# Antibody recognition of endoribonuclease L-PSP

The target is endoribonuclease L-PSP from Paracoccaceae.

Target sequence: MYHEVIESPEAPLPLGTYTQARKAGNMIFLSGQAPIDPVEGSLAACTPEVQIRQCLKNLAAVARQAGGSLDDVVKVTVFLTDFGDFPIVNRCMAEFFSEPYPARSAVGAVALPAGGAVAIEAIMMLETC

Starting antibody Fv, numbered sequentially along VH and VL: VH: EVQLVESGGGLIQPGGSLRLSCAASGLTLKKFNMHWVRQAPGKGLEWVSVLFESGKPYYADSVKGRFTISRNNSKNTLYLQMNSLRAEDTAIYYCARDRSIDFDSWGQGTLVTVSS VL: DIQMTQSPSSVSASVGDRVTITCRASQGIYNVLAWYQQKPGKAPQLLIYAATKLESGVPPRFSGSGSGTDFTLTITSLQPEDFASYYCQQFYSGYHTTFGGGTKVEIK

All structures and binding changes described here are computational predictions, not experimental observations.

## VH Phe52His, VH Tyr58Phe and VL Phe91Lys

VH Phe52 rests against target Glu95, and VL Phe91 against target Arg91. VH Tyr58 lies on target Ala94 and hydrogen-bonds to its backbone. In our computational screen, replacing all three is predicted to weaken binding sharply, so the starting design remains the running best.

The variant has no reliable binding pose. Losing the tyrosine hydroxyl or placing lysine near an arginine could each be costly, but their effects cannot be separated.

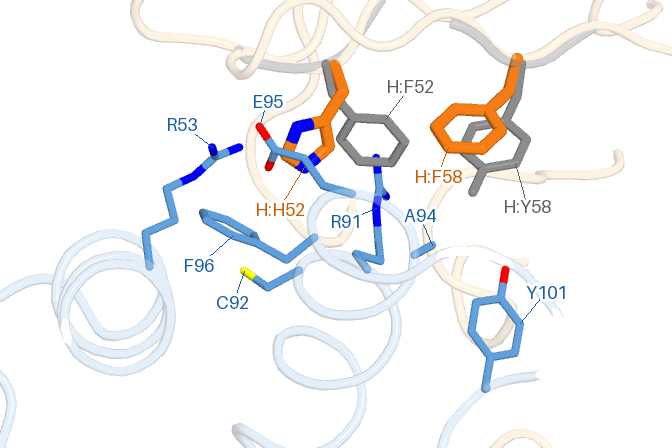
VH Phe52His and Tyr58Phe are overlaid on the earlier pose near target Arg91, Ala94 and Glu95, with old side chains gray, new ones orange and target residues blue. The close-ups each come from a single predicted structure, whose polar contacts are dashed; the description keeps to bonds found in a majority of the models.

## VL Asn31Ser and VL Val32Ala

VL Asn31 makes no persistent target contact, while VL Val32 touches target Pro87. The predicted effect of this pair on binding is positive, and both substitutions are carried forward.

VL Ser31 stays clear of the target, and VL Ala32 still meets Pro87. VH Ile101 now packs against target Ile88, although VH Glu53 approaches the similarly charged target Glu49. Smaller side chains may let the surfaces settle together more closely.

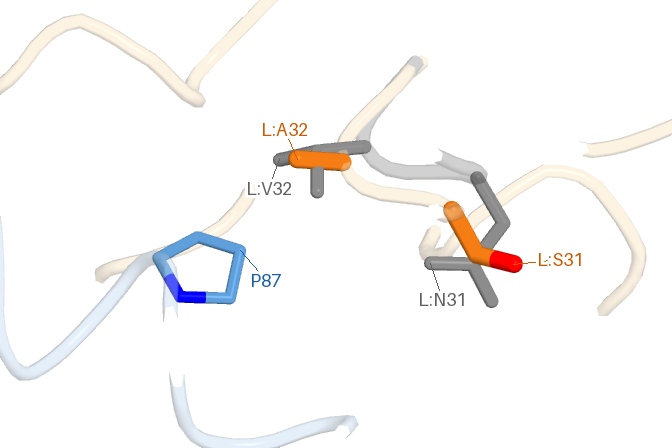
VL Val32Ala and Asn31Ser are shown with target Pro87.

## VH Ser100Met

VH Ser100 hydrogen-bonds to target Glu49, packs against Glu49 and Ile88, and bonds through its backbone to target Arg91. The methionine variant's modelled binding is stronger than that of the running best, which it replaces.

Methionine gives up the hydrogen bond to Glu49 but keeps the other interactions and extends the packing to target Arg91 and Cys92. Charged residues have nonpolar stems, and covering these with a long, flexible side chain probably outweighs the lost bond.

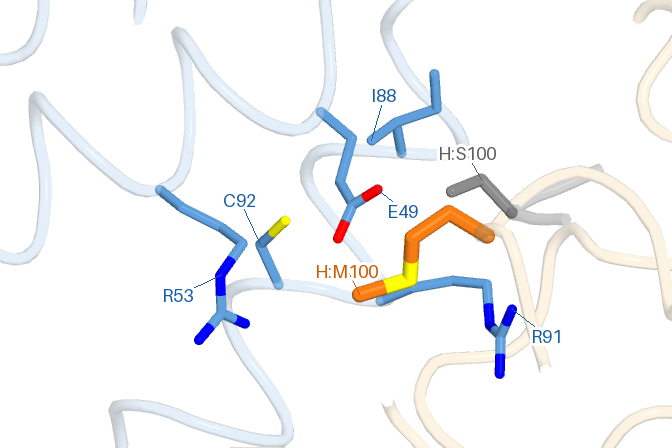
VH Ser100Met is shown among target Glu49, Arg53, Ile88, Arg91 and Cys92.

## VH Arg99Thr and VL Tyr95Gly

VH Arg99 grazes target Glu49, and VL Tyr95 lies against target Ala94. If both substitutions are introduced, binding is expected to stay about the same. Neither is kept.

VH Thr99 has no lasting contact, and VL Gly95 only brushes Ala94. VL Gly94 loses a backbone hydrogen bond to target Arg91, while VH Tyr58 gains a hydrogen bond to target Tyr101. These changes may offset each other, and neither original side chain appears essential.

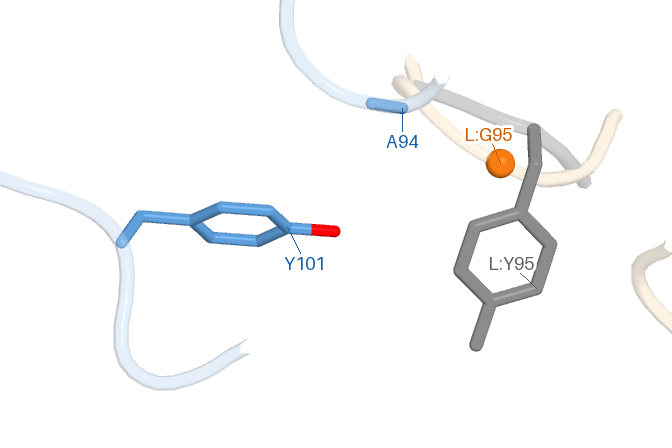
VL Tyr95Gly is shown beside target Ala94 and Tyr101.

## VH Phe52Ile and VH Arg99Thr

VH Phe52 packs against target Glu95, whereas VH Arg99 has only marginal contact with target Glu49. Together, the substitutions are predicted to weaken binding greatly, and they are discarded.

No dependable pose emerges. Because VH Thr99 is tolerated in the preceding variant, suspicion falls on VH Ile52, whose branched shape may be a poor replacement for a flat ring.

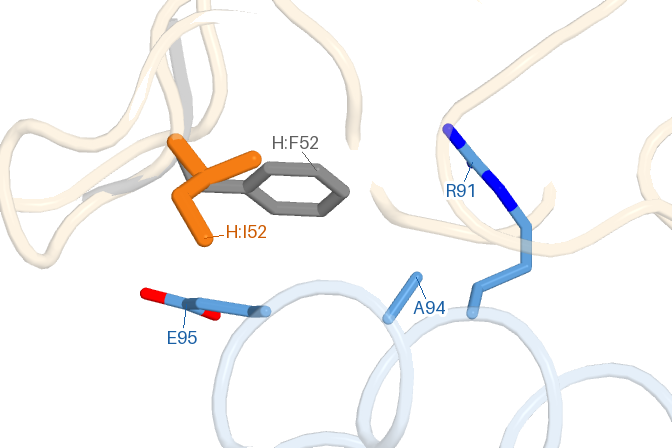
VH Phe52Ile is overlaid on the earlier pose near target Arg91, Ala94 and Glu95.

## VH Ser54Val and VL Tyr95His

VH Ser54 packs against target Glu95 and hydrogen-bonds to it through both side chain and backbone. VL Tyr95 contacts target Ala94. The computed effect on binding is negative, and the running best stands.

VL His95 preserves the Ala94 contact. VH Val54 keeps the backbone bond and packs against target Glu95 and Phe96, but has no hydroxyl to donate. Nearby, VH Lys56 loses its hold on target Ala94, Glu95 and Phe97. These losses seem to outweigh a new hydrogen bond from VH Asn33 to Glu95 and a salt bridge from VH Glu53 to target Lys57.

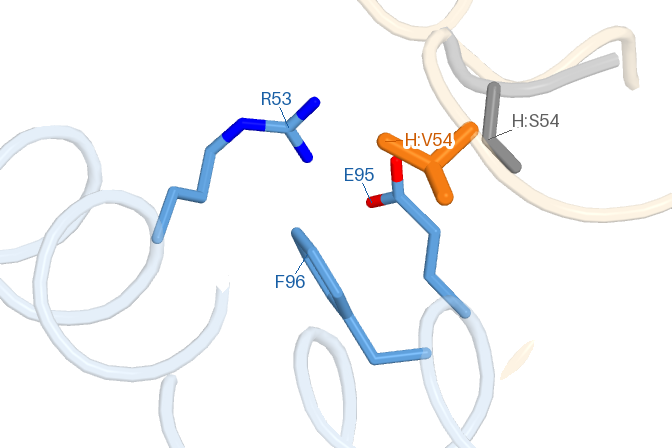
VH Ser54Val is shown with target Arg53, Glu95 and Phe96.

## VL Phe91Tyr and VL Ser93Lys

In the running best, VL Phe91 lightly touches target Pro87 and Arg91, and VL Ser93 also skims Arg91. This variant's predicted binding is far weaker, so it is set aside.

Its placement on the target is uncertain. The added hydroxyl may lack room, or the lysine may repel Arg91.

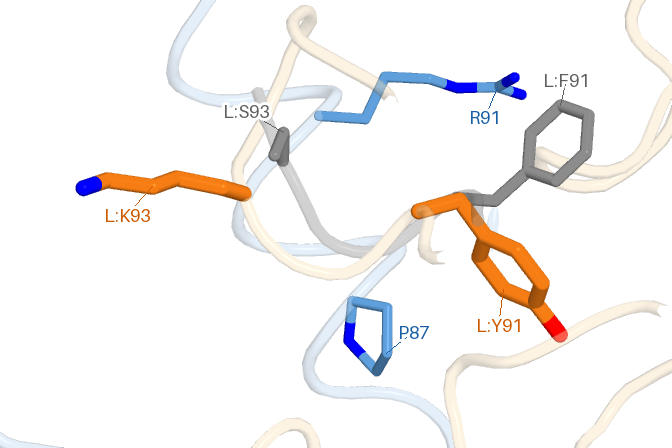
VL Phe91Tyr and Ser93Lys are shown with target Pro87 and Arg91.

## VH Asn33Thr, VH Ile101Val and VL Phe91Leu

VH Asn33 sits at the fringe of target Arg53 and Glu95, VH Ile101 packs against target Ile88, and VL Phe91 grazes target Pro87 and Arg91. If all three are replaced, binding is expected to improve. The variant becomes the running best.

VH Thr33 makes no persistent contact, VH Val101 retains Ile88, and VL Leu91 packs more fully against Arg91, although VL Gly94 loses its backbone bond to that arginine. Leucine may fit the arginine's stem better than a ring does, but the gain belongs to the three substitutions jointly.

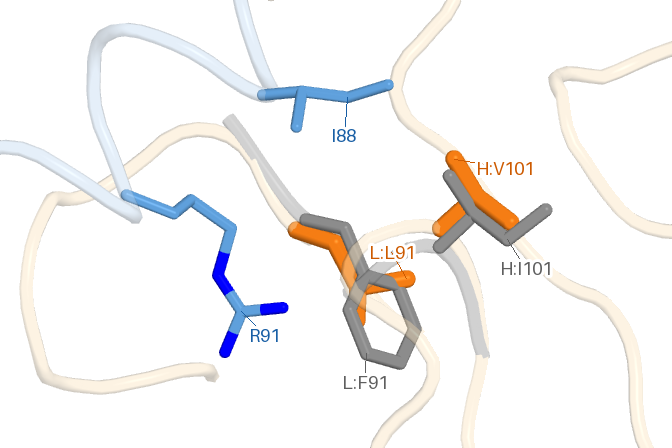
VH Ile101Val and VL Phe91Leu are shown with target Ile88 and Arg91.

## VH Tyr58Leu

VH Tyr58 both covers target Ala94 and hydrogen-bonds to its backbone. In the computational screen, leucine is predicted to weaken binding, and tyrosine is retained.

VH Leu58 scarcely reaches Ala94 and cannot form the bond. The position probably needs the ring's reach, its hydroxyl, or both.

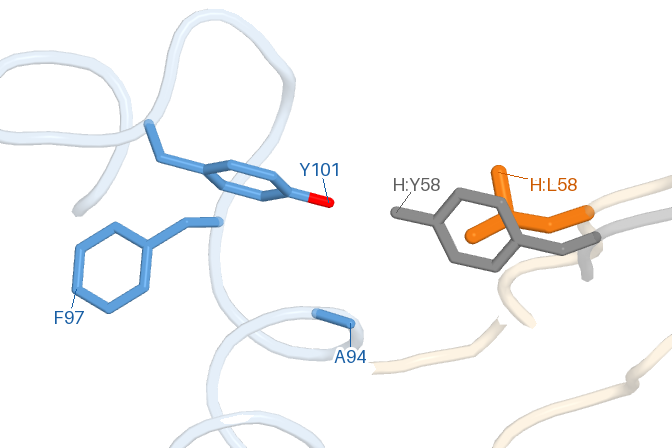
VH Tyr58Leu is shown near target Ala94, Phe97 and Tyr101.

## VH Arg99Tyr

VH Arg99 makes only glancing contact with target Glu49. The predicted effect of tyrosine on binding is strongly negative, and arginine stays.

VH Tyr99 brushes target Thr47 and Glu49, but the larger change is next door. VH Met100 loses its Glu49 packing and its backbone bond to target Arg91, instead touching target Pro48 and bonding to Glu49. VH Phe52 gains contact with Arg91. Since threonine is tolerated earlier, the likely problem is a bulky ring displacing the loop, more than the loss of charge.

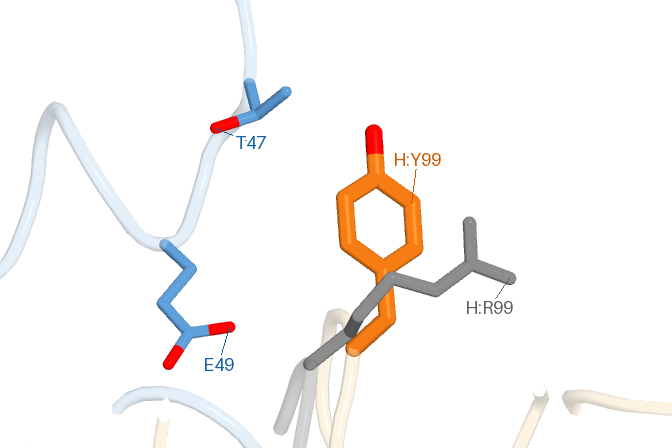
VH Arg99Tyr is shown with target Thr47 and Glu49.

## VL Leu91Val and VL Tyr92Ile

VL Leu91 packs against target Arg91. VL Tyr92 spans target Phe86 and Pro87 and bonds through its backbone to target Asn90. The variant's modelled binding is much weaker than that of the running best, and it is dropped.

VL Val91 only skims Pro87 and Arg91. VL Ile92 keeps Pro87 and Asn90 but loses Phe86, while VL Tyr30 leaves target Phe83 and VH Lys56 loses its bond to target Ala94. New hydrogen bonds to target Arg53 and Arg91 apparently cannot make up for the thinner packing.

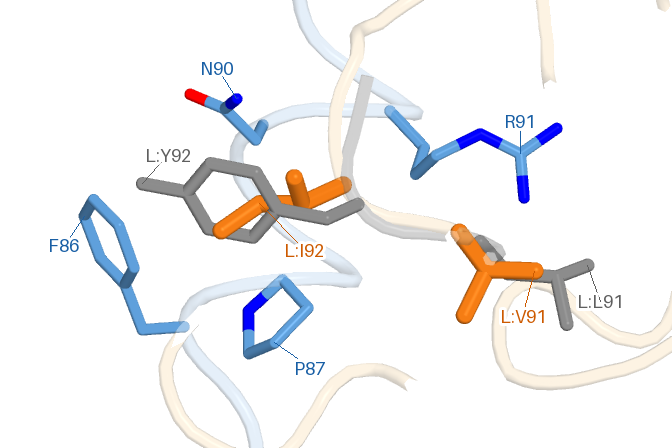
VL Tyr92Ile and Leu91Val are shown with target Phe86, Pro87, Asn90 and Arg91.

## VH Tyr58Leu, VL Leu91Val and VL Thr97Arg

VH Tyr58 engages target Ala94, VL Leu91 meets target Arg91, and VL Thr97 has no stable target contact. If these substitutions are combined, binding is expected to weaken severely. None is adopted.

No credible pose is found. VH Tyr58Leu is already unfavorable alone, and the VL changes may compound it.

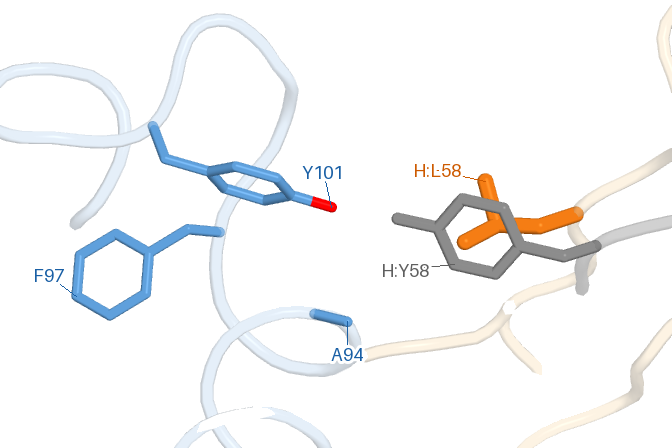
VH Tyr58Leu is shown with target Ala94, Phe97 and Tyr101.

## VH Lys31Asp, VH Arg99Tyr and VH Asp102Asn

VH Lys31 and Asp102 lack persistent target contacts, and VH Arg99 grazes target Glu49. The combination is predicted to weaken binding, leaving the running best in place.

VH Met100 again shifts toward target Thr47 and Pro48, losing both its packing and its backbone bond with target Arg91. The penalty is milder than for VH Arg99Tyr alone. The contacts do not explain why, as VH Asp31 and Asn102 also stay off the target.

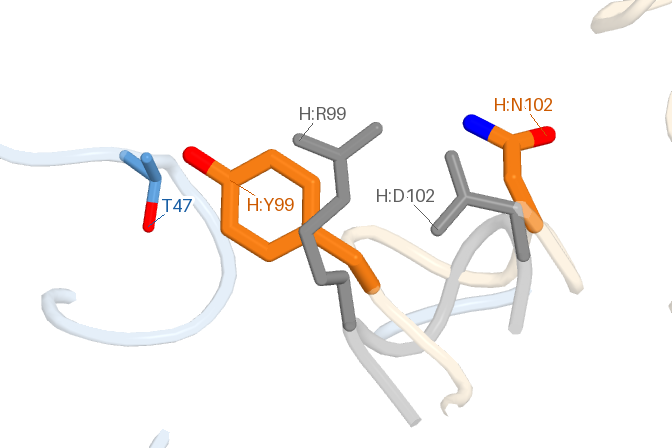
VH Arg99Tyr and Asp102Asn are shown with target Thr47.

## VH Arg99Tyr and VL Tyr95Pro

VH Arg99 lies at the edge of target Glu49, and VL Tyr95 rests on target Ala94. The computed effect on binding is strongly negative, and the pair is not kept.

VL Pro95 maintains the Ala94 contact, while VH Tyr99 just reaches target Thr47. VH Met100 once more loses its Glu49 packing and its bond to target Arg91, suggesting that the tyrosine is chiefly responsible.

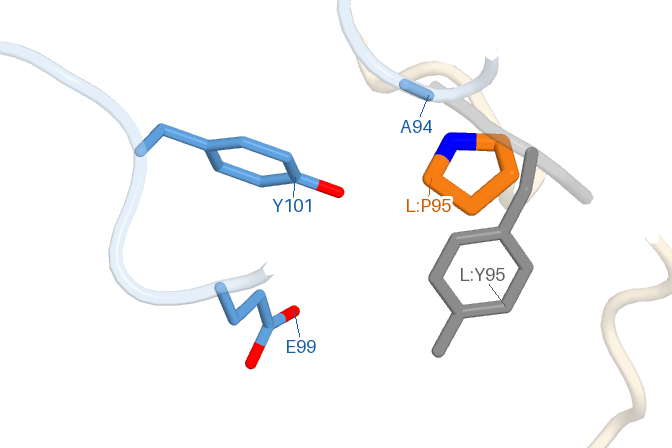
VL Tyr95Pro is shown near target Ala94, Glu99 and Tyr101.

## The resulting design

The overall best carries VH Asn33Thr, Ser100Met and Ile101Val with VL Asn31Ser, Val32Ala and Phe91Leu. Its predicted binding is far stronger than that of the starting design, with moderate confidence in the modelled interface.

Final sequence: VH: EVQLVESGGGLIQPGGSLRLSCAASGLTLKKFTMHWVRQAPGKGLEWVSVLFESGKPYYADSVKGRFTISRNNSKNTLYLQMNSLRAEDTAIYYCARDRMVDFDSWGQGTLVTVSS VL: DIQMTQSPSSVSASVGDRVTITCRASQGIYSALAWYQQKPGKAPQLLIYAATKLESGVPPRFSGSGSGTDFTLTITSLQPEDFASYYCQQLYSGYHTTFGGGTKVEIK

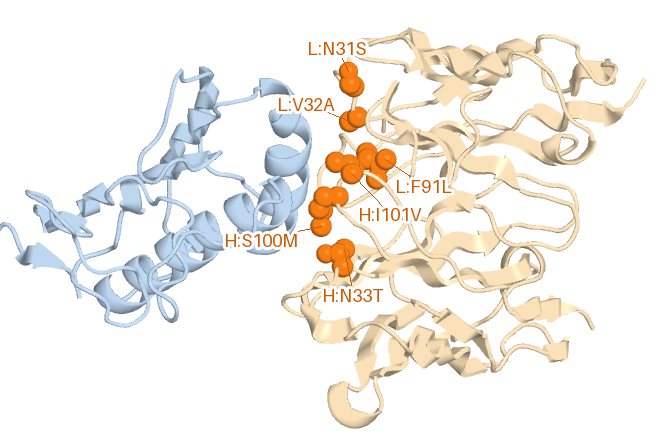
The final complex shows the target in pale blue, the binder in pale orange and side chains that differ from the start as orange spheres.

## What the target asks of a binder

Around target Ile88 and Arg91, the predictions favor fitted aliphatic side chains. Methionine at VH position 100 has the most direct support, while VH Val101 and VL Leu91 belong to a favorable combination. VH Asp98, never varied, supplies a salt bridge to Arg91. Beside them, target Phe83, Phe86 and Pro87 suit aromatic cover from VL Tyr30 and Tyr92, with a small residue at VL position 32.

Around target Ala94 and Glu95, the predictions favor the ring of VH Phe52 and the hydrogen-bond donors VH Ser54, Lys56 and Tyr58, with VH Glu53 pairing with target Arg53. VL position 95 appears more forgiving.

The clearest changes to avoid are leucine at VH position 58 and tyrosine at VH position 99, where a residue with little contact of its own seems able to unseat an important neighbor. Replacing VH Phe52, shortening VL Leu91 and Tyr92, and adding lysine near target Arg91 are also disfavored, though only on the evidence of combined substitutions.